A phenylalanine on a loop of phosphoribosyl-ATP pyrophosphatase, an enzyme of histidine biosynthesis, was the landmark of the site addressed by this nanobody. Around it lay helix ends, aliphatic side chains and several acidic residues. All structures and binding outcomes described here came from computation, and none was measured.

Target sequence: MKNIDYLEKLTETIKNNSFKDVEVSYTAKLIGDIEYLSKKIGEEAAEVIVAAMSKDKDNLKREAADLIYHLMVLLEQGNLSIDDVCGELMRRRGVSGHEEKSSRK

Starting nanobody: EVQLVESGGGLVQPGGSLRLSCAASGFIFSNHQMSWVRQAPGKGLEWVATILAQGGRADYVDSVKGRFTISRDNAKKSLYLQMNSLRAEDTAVYYCAKGVRSGNKYAYRGQGTLVTVSS

Folding the sequences together gives this model.
């Protein structure tokens, strides 16, 4: 399994843990309270920035992983997944390529 | 302050149906998952169902799967429980609950509505 393929497994883990007791699932705590989850996302984003500015590659990897995980939980709370985000990124490439159609005015 | 007001309970015969409602105020309803929990006479609280903040996915205790449906209307700040094929063992006070499940305790719940299933 390539490491990038783990995101699909993580998506399923997040879904399976969504309704568990928070004493056994951090995912359940996050997905159940968007105000708490949103605060965590802000905190993790700030830690990524700090790690990048400090040039600490191992810490940047850890903080980026934390941010990605919390974002994936937010997506699931809204009935979306990382796969949906990838679909949007793919769509934008096609939309950007239509500049010639709008320029025919 | 968080306020949760349940309604729709009553006396119903086995096999019957009932729809519970919960009116919520004092918090941003659409930011939180919501649950129904119940307490049968002489028993502790039992989790019944939970629905995500934006709807879509929900889960239920095994004993009510296929019979009960949780739903929400975020515009009306309301939570619902459609109960079909009711059984005597469903007799309980039903509570609307805000927040995360932590053991069998819920930090914010209403005063409850009584459902009695009896011949």
């Amino acid at each position: 399994m390539k490491n990038i393929d783990y995101l699909e497994k993580l998506t399923e883990t997040i879904k399976n843990n969504s309704f568990k007791d928070v004493e056994v699932s951090y995912t359940a705590k996050l997905i159940g309270d968007i105000e708490y989850l949103s605060k965590k996302i802000g905190e993790e984003a700030a830690e990524v920035i700090v790690a990048a500015m400090s040039k600490d590659k191992d810490n940047l990897k850890r903080e980026a992983a934390d941010l990605i995980y919390h974002l994936m939980v937010l997506l699931e709370q809204g009935n979306l997944s990382i796969d949906d985000v990838c679909g949007e990124l793919m769509r934008r490439r096609g939309v950007s390529g239509h500049e010639e159609k709008s320029s025919r005015k | 302050e968080v306020q949760l007001v349940e309604s729709g309970g009553g006396l119903v015969q086995p096999g019957g149906s009932l729809r519970l409602s919960c009116a919520a105020s004092g918090f941003i309803f659409s930011n939180h998952q919501m649950s129904w929990v119940r307490q049968a006479p002489g028993k502790g609280l039992e989790w019944v169902a939970t629905i995500l903040a934006q709807g879509g996915r929900a889960d239920y205790v095994d004993s009510v799967k296929g019979r009960f449906t949780i739903s929400r209307d975020n515009a009306k700040k309301s939570l619902y429980l459609q109960m079909n094929s009711l059984r005597a063992e469903d007799t309980a006070v039903y509570y609307c609950a805000k927040g995360v499940r932590s053991g069998n305790k819920y930090a914010y719940r209403g005063q409850g509505t009584l459902v009695t299933v009896s011949s």

Residues are numbered sequentially along each chain, not by an antibody scheme. At the start, the binder's CDR2 surrounded that phenylalanine, Phe19. CDR1 lay against the target from Gly32 to Glu35, and CDR3 followed the target loop from Asp21 to Glu23.

The first variant, G103D, put an acid in place of a CDR3 glycine whose backbone hydrogen-bonded to target Asp21. The calculation was indifferent, and the starting design was retained. Asp103 found no lasting partner, and binder Ser102 lost its hydrogen bond to target Glu23, suggesting that these bonds contributed little.

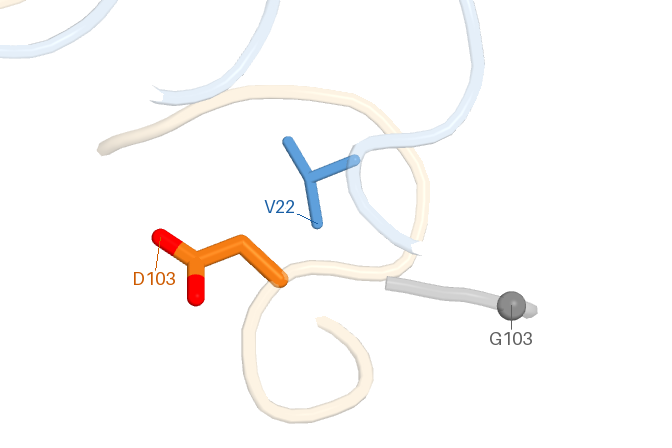
G103D near target Val22, with the old binder overlaid on the new pose, the old side chain in gray, the new in orange and the target in blue. Here and below, any dashes link polar atoms that lie close in one sampled model; some don't hold up in repeat predictions, and the text doesn't count them.

G56T changed a CDR2 glycine that only grazed target Asn79. This was a better predicted binder and became the best design so far. Thr56 hydrogen-bonded to the backbone of target Gln77 and rested against Gly78 and Asn79. Binder Leu52 and Ala53 gained packing on target Gln77 and Ile34, respectively, although some contacts elsewhere lapsed, including the bond from binder Gly55 to target Asn79. A small hydroxyl side chain probably helped by anchoring CDR2 to this helix end.

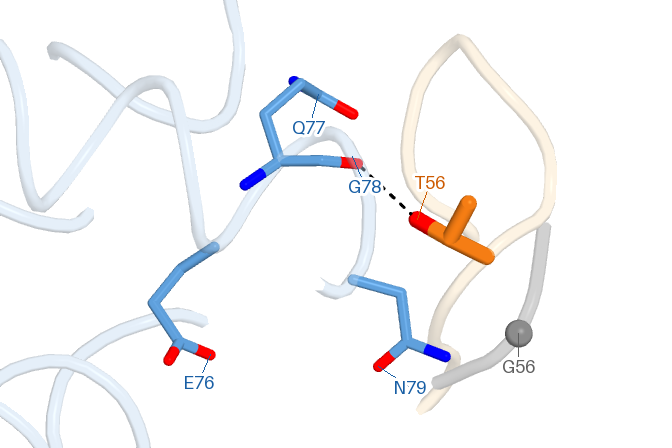
G56T beside target Glu76, Gln77, Gly78 and Asn79.

In CDR3, V100P replaced a valine that lay against target Val22 and Gly32. The calculation disfavored it, so valine stayed. Pro100 kept only the Val22 contact, and binder Asn31 lost its hydrogen bonds to target Ile34 and Glu35. Proline's rigid ring may have altered how the neighboring CDR1 was seated.

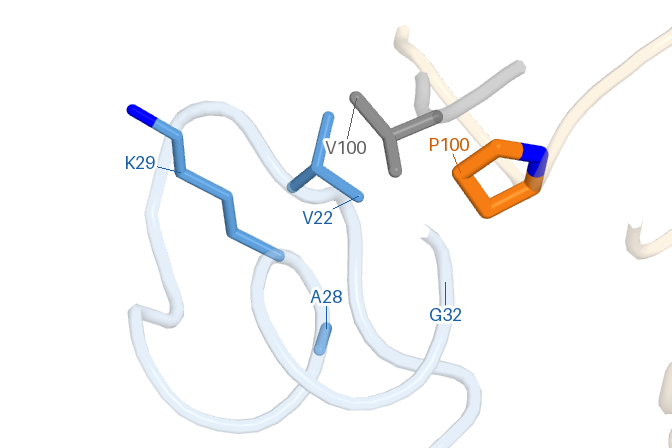
V100P with target Val22, Ala28, Lys29 and Gly32.

G103K placed a positive charge at the glycine whose backbone bonded to target Asp21. It was inferior by the score and was dropped. Lys103 merely brushed target Asp21 and Glu23, binder Ser102 lost its bond to Glu23, and the packing recently gained by binder Leu52 and Ala53 disappeared. Aspartate had broken the same CDR3 bonds without penalty, so the CDR2 losses may have mattered more. Nearby acids did not guarantee a salt bridge.

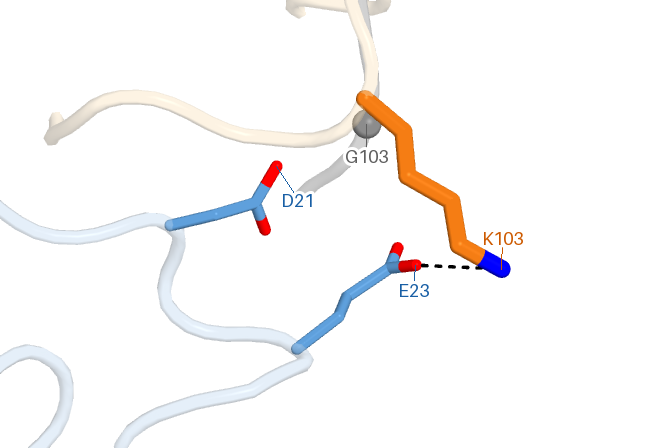
G103K near target Asp21 and Glu23.

R101Y exchanged a CDR3 arginine that packed and formed a salt bridge with target Asp21, while its backbone bonded to that of target Val22. Predicted binding was about the same, and arginine was kept. Tyr101 preserved the packing and the backbone bond, which suggests that the charge was dispensable.

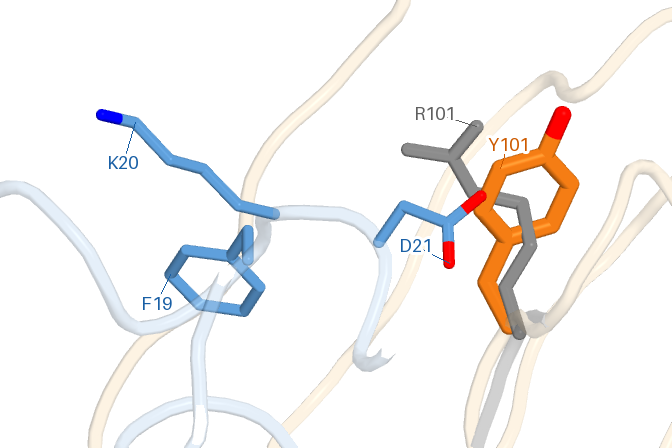
R101Y alongside target Phe19, Lys20 and Asp21.

D59Y enlarged a CDR2 aspartate that sat against target Phe19. The variant was a far poorer predicted binder and was discarded. No reliable placement on the target emerged, so contacts could not explain the result. One possibility is that the space beside Phe19 was too tight for another ring.

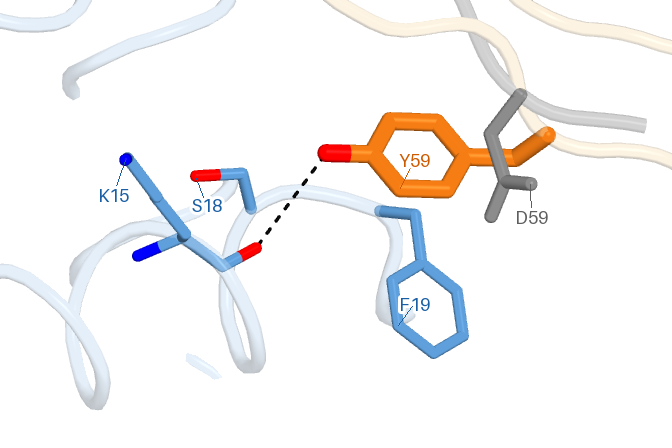
D59Y with target Lys15, Ser18 and Phe19.

S30E/S102R altered a CDR1 serine at the fringe of target Ile34 and a CDR3 serine hydrogen-bonded to target Glu23. By the score, the pair was level with the best design so far, and neither mutation was adopted. Glu30 remained peripheral. Arg102 traded the hydrogen bond for packing against target Val22 and Glu23, but approached the like charge of target Lys29. These effects may have offset each other, though the mutations were not tested separately.

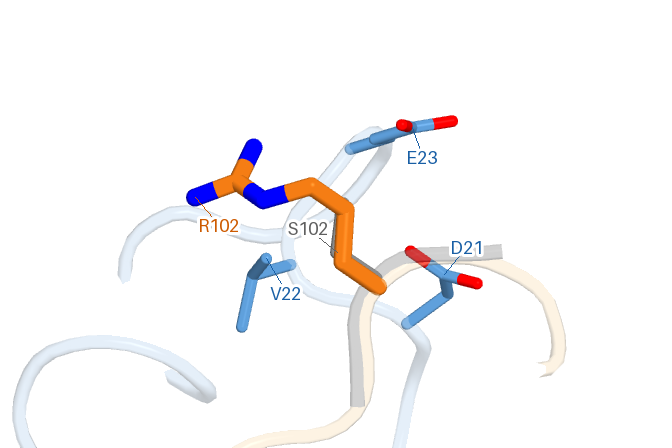
S102R near target Asp21, Val22 and Glu23.

T56S removed a methyl group from the threonine that bonded to the target's Gln77 backbone and touched Gly78 and Asn79. The calculation showed no clear preference, leaving threonine in place. Ser56 kept the hydrogen bond and the Asn79 contact. This supported the idea that the hydroxyl, which glycine lacks, was the useful feature.

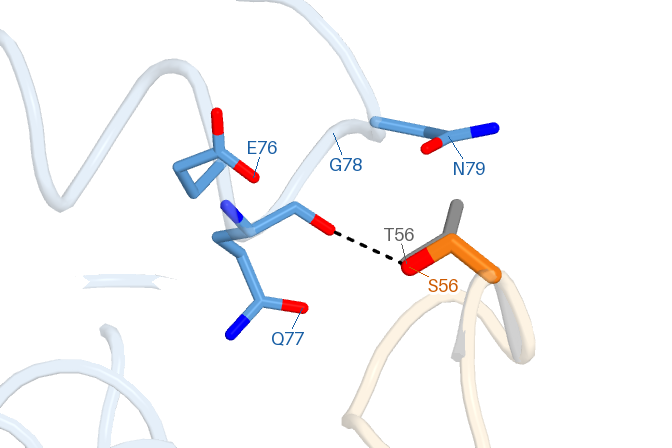
T56S beside target Glu76, Gln77, Gly78 and Asn79.

I28Y introduced a ring at a CDR1 isoleucine that scarcely reached target Glu35. Predicted binding hardly moved, and the mutation was left out. Tyr28 was just as marginal, apparently too far toward the rim for added size to matter.

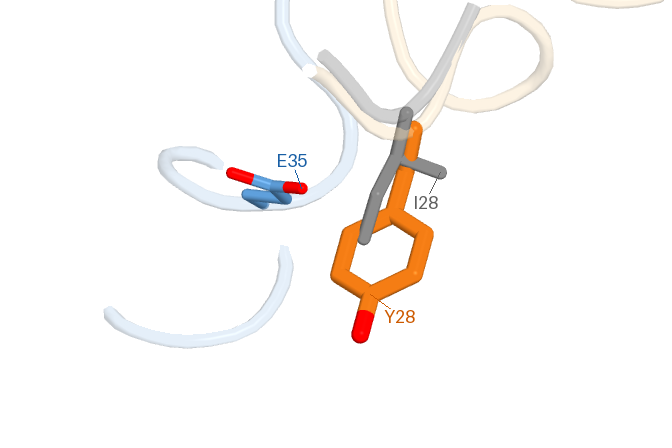
I28Y and target Glu35.

R57Y replaced the CDR2 arginine that lay on target Phe19 and hydrogen-bonded to target Ser18 and the Lys15 backbone. It was strongly disfavored by the calculation and set aside. The complex could not be modelled with confidence. Arginine offers several hydrogen-bond donors at the tip of a long, flexible chain, an arrangement tyrosine probably could not reproduce.

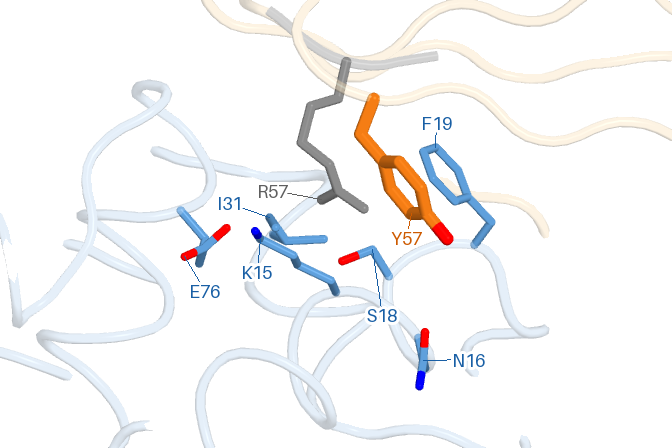
R57Y among target Lys15, Ser18, Phe19 and Glu76.

R57T put a short polar residue at the same arginine, the partner of target Lys15, Ser18 and Phe19. This variant was far inferior by the score, so arginine remained. Again there was no dependable bound structure. With both a bulky and a small replacement faring badly, the loss of arginine's reach and bonding seemed a likelier cause than crowding.

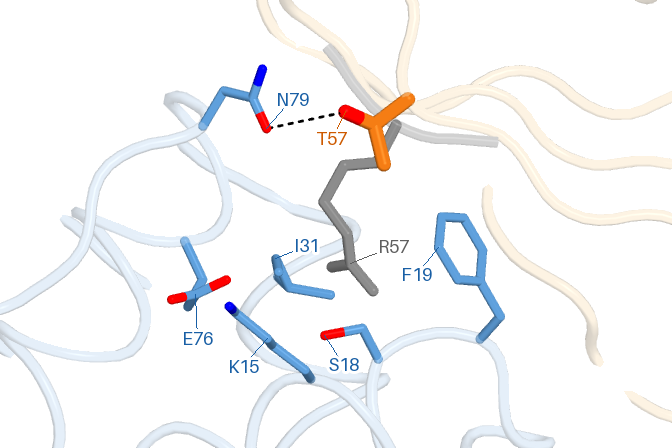
R57T among target Lys15, Ser18, Phe19 and Glu76.

N31S/Q54F combined mutations in CDR1 and CDR2. Binder Asn31 had shared a backbone hydrogen bond with target Ile34 and had both touched and bonded to Glu35, while binder Gln54 only skimmed target Ile34, Gln77 and Gly78. The calculation favored the pair, making it the best design so far.

Phe54 packed against the residues that glutamine had skimmed, and its backbone bonded to target Gln77. Ser31 kept the backbone bond and the packing, while binder His32 took over hydrogen bonding to target Glu35. An aromatic ring covering the hydrophobic Ile34 was a plausible source of the gain, but so was the rearrangement at Glu35, and neither mutation could be credited alone.

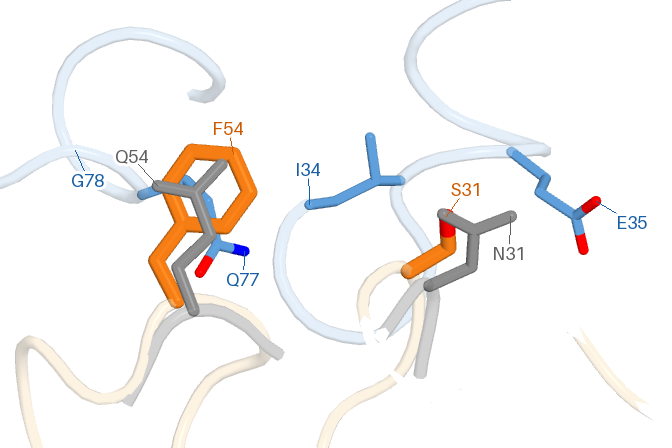
N31S/Q54F with target Ile34, Glu35, Gln77 and Gly78.

S31R lengthened the new serine, which bonded to the target's Ile34 backbone and leaned on Glu35. The result was a poorer predicted binder, and serine was retained. Arg31 kept those contacts and added a salt bridge to Glu35, but binder His32 lost its bond to that glutamate. Arginine may have displaced a more useful interaction, since exposed salt bridges often yield little in water.

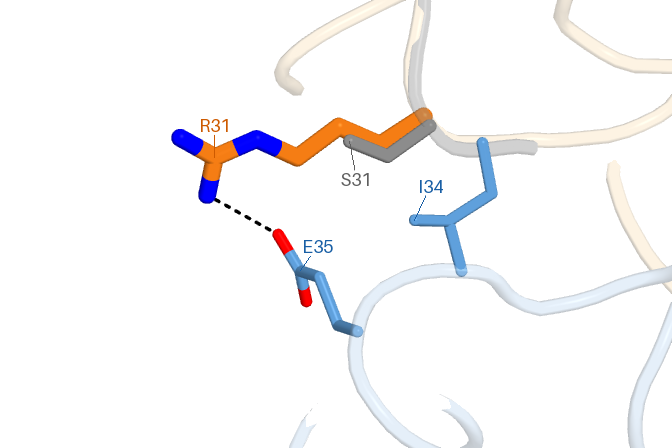
S31R beside target Ile34 and Glu35.

A58S added a hydroxyl to a CDR2 alanine at the edge of target Phe19. It was neither superior nor inferior by the score and was not carried forward. Ser58 stayed at that edge, where its hydroxyl apparently had no target partner.

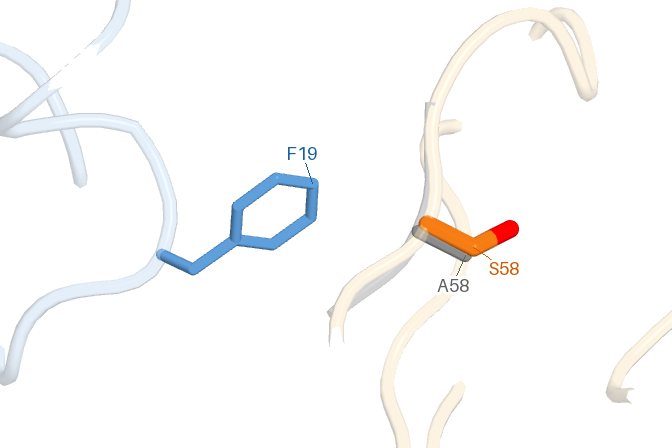
A58S near target Phe19.

H32Y swapped the CDR1 histidine bonded to target Glu35 for a larger ring. The two designs were comparable predicted binders, so histidine stayed. Tyr32 maintained the hydrogen bond and packed against target Asp33 and Glu35, while binder Phe54 lost touch with target Gly78. Either polar ring seemed able to serve Glu35, and extra contacts, including some from CDR3 to target Asp21, brought no evident benefit.

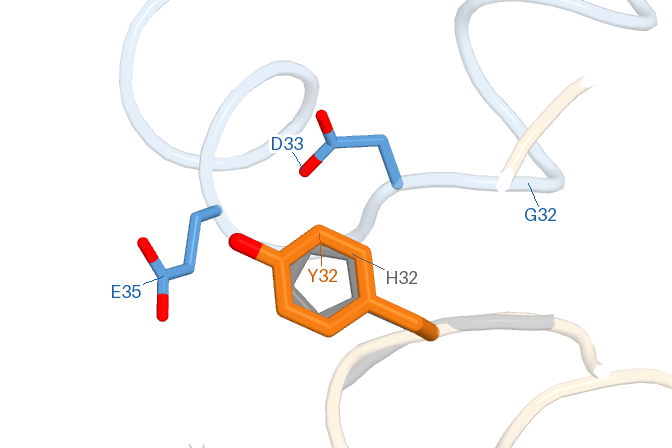
H32Y with target Gly32, Asp33 and Glu35.

R57Y was then tried in the design carrying N31S/Q54F, where the arginine still engaged target Lys15, Ser18 and Phe19. The calculation again disfavored it heavily, and it was rejected. This time the contacts could be read: Tyr57 touched target Phe19 and Asn79 and hydrogen-bonded to Glu76 and Asn79. The bonds to target Ser18 and the Lys15 backbone were gone, and the new ones apparently could not compensate.

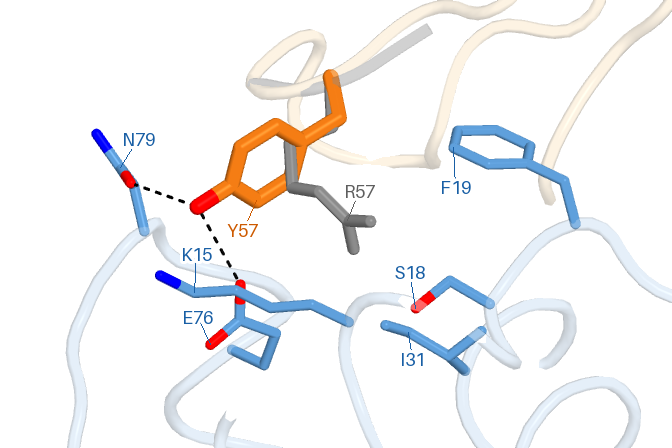
R57Y with target Lys15, Ser18, Phe19, Glu76 and Asn79.

H32Q/L52Y changed both the histidine bonded to target Glu35 and a CDR2 leucine nestled against target Phe19 and Ile31. Far inferior by the score, the pair went no further. Gln32 lost the Glu35 bond, and Tyr52 contacted target Ile31 and Gln77 but left Phe19. Hydrogen bonds from binder Phe54 to target Gln77 and from binder Arg57 to target Lys15 also vanished. The larger ring may have pushed CDR2 out of position, although the loss of histidine could have shared the blame.

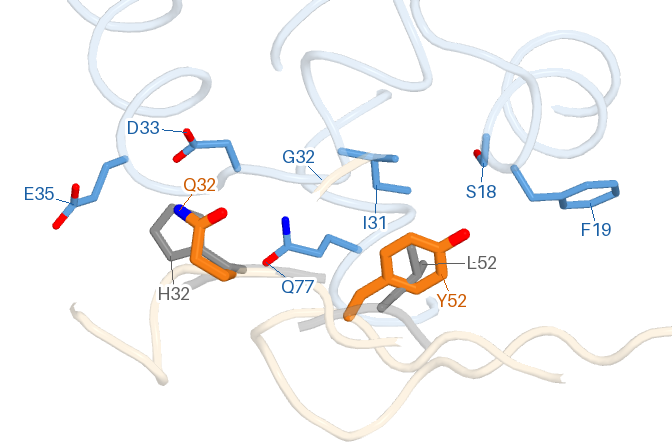
H32Q/L52Y with target Phe19, Ile31, Gly32, Asp33, Glu35 and Gln77.

Q33A shortened a CDR1 glutamine that lay against target Gly32 and shared a backbone hydrogen bond with it. The variant was favored by the calculation and was carried forward. Ala33 preserved both interactions. Binder His32 gained packing on target Asp33, and binder Arg57 gained a salt bridge to target Glu76 and a bond to its backbone, while binder Thr56 and Val100 gave up some packing. Removing a long side chain may have let the binder settle more comfortably.

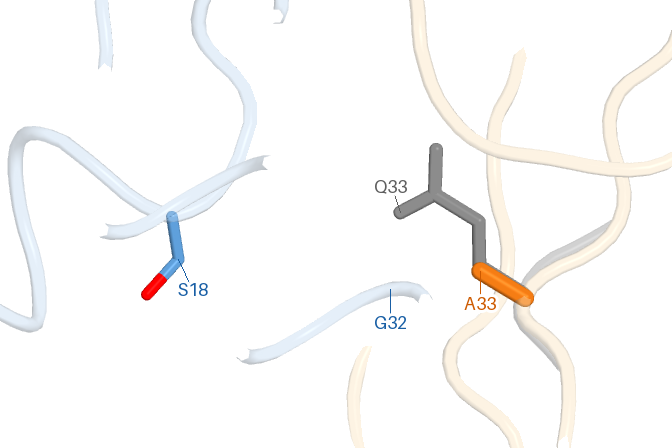
Q33A with target Ser18 and Gly32.

That variant, carrying N31S/Q33A/Q54F/G56T, was the best overall. It was a far better predicted binder than the starting nanobody, and its interface was modelled with confidence.

Final sequence: EVQLVESGGGLVQPGGSLRLSCAASGFIFSSHAMSWVRQAPGKGLEWVATILAFGTRADYVDSVKGRFTISRDNAKKSLYLQMNSLRAEDTAVYYCAKGVRSGNKYAYRGQGTLVTVSS

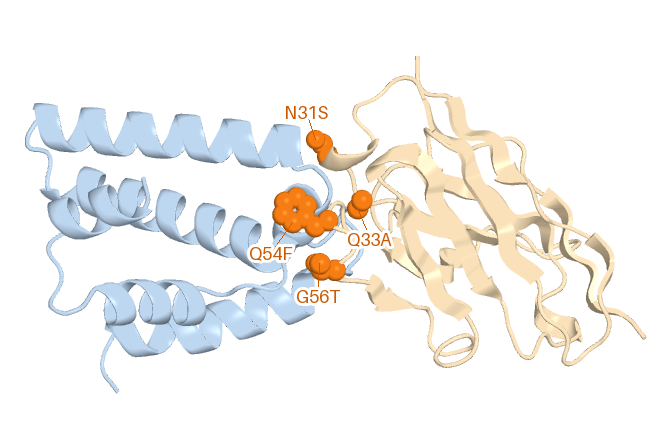
The whole final complex, with the target in pale blue, the binder in pale orange and the side chains of N31S/Q33A/Q54F/G56T as orange spheres.

Against this target, the predictions favored an interface built on CDR2. Binder Thr50, Leu52, Arg57 and Asp59 enclosed target Phe19, and arginine at 57, reaching target Lys15, Ser18 and Glu76, was the clearest requirement. The target helix end around Gln77 suited a small hydroxyl residue at binder position 56. Phenylalanine at 54, spanning target Ile34 and Gln77, was favored together with serine at 31.

In CDR1, the predictions favored small residues at 31 and 33 that bonded backbone to backbone with the target, and accepted histidine or tyrosine at 32 as a partner for target Glu35. In CDR3, they preferred valine to proline at 100, while either arginine or tyrosine at 101 maintained the backbone bond to target Val22. They argued against replacing binder Arg57, against tyrosine at 59, and against H32Q/L52Y. They also gave no reward for adding positive charge near the target's acids, as at binder positions 31 and 103, where existing hydrogen bonds were lost in the exchange.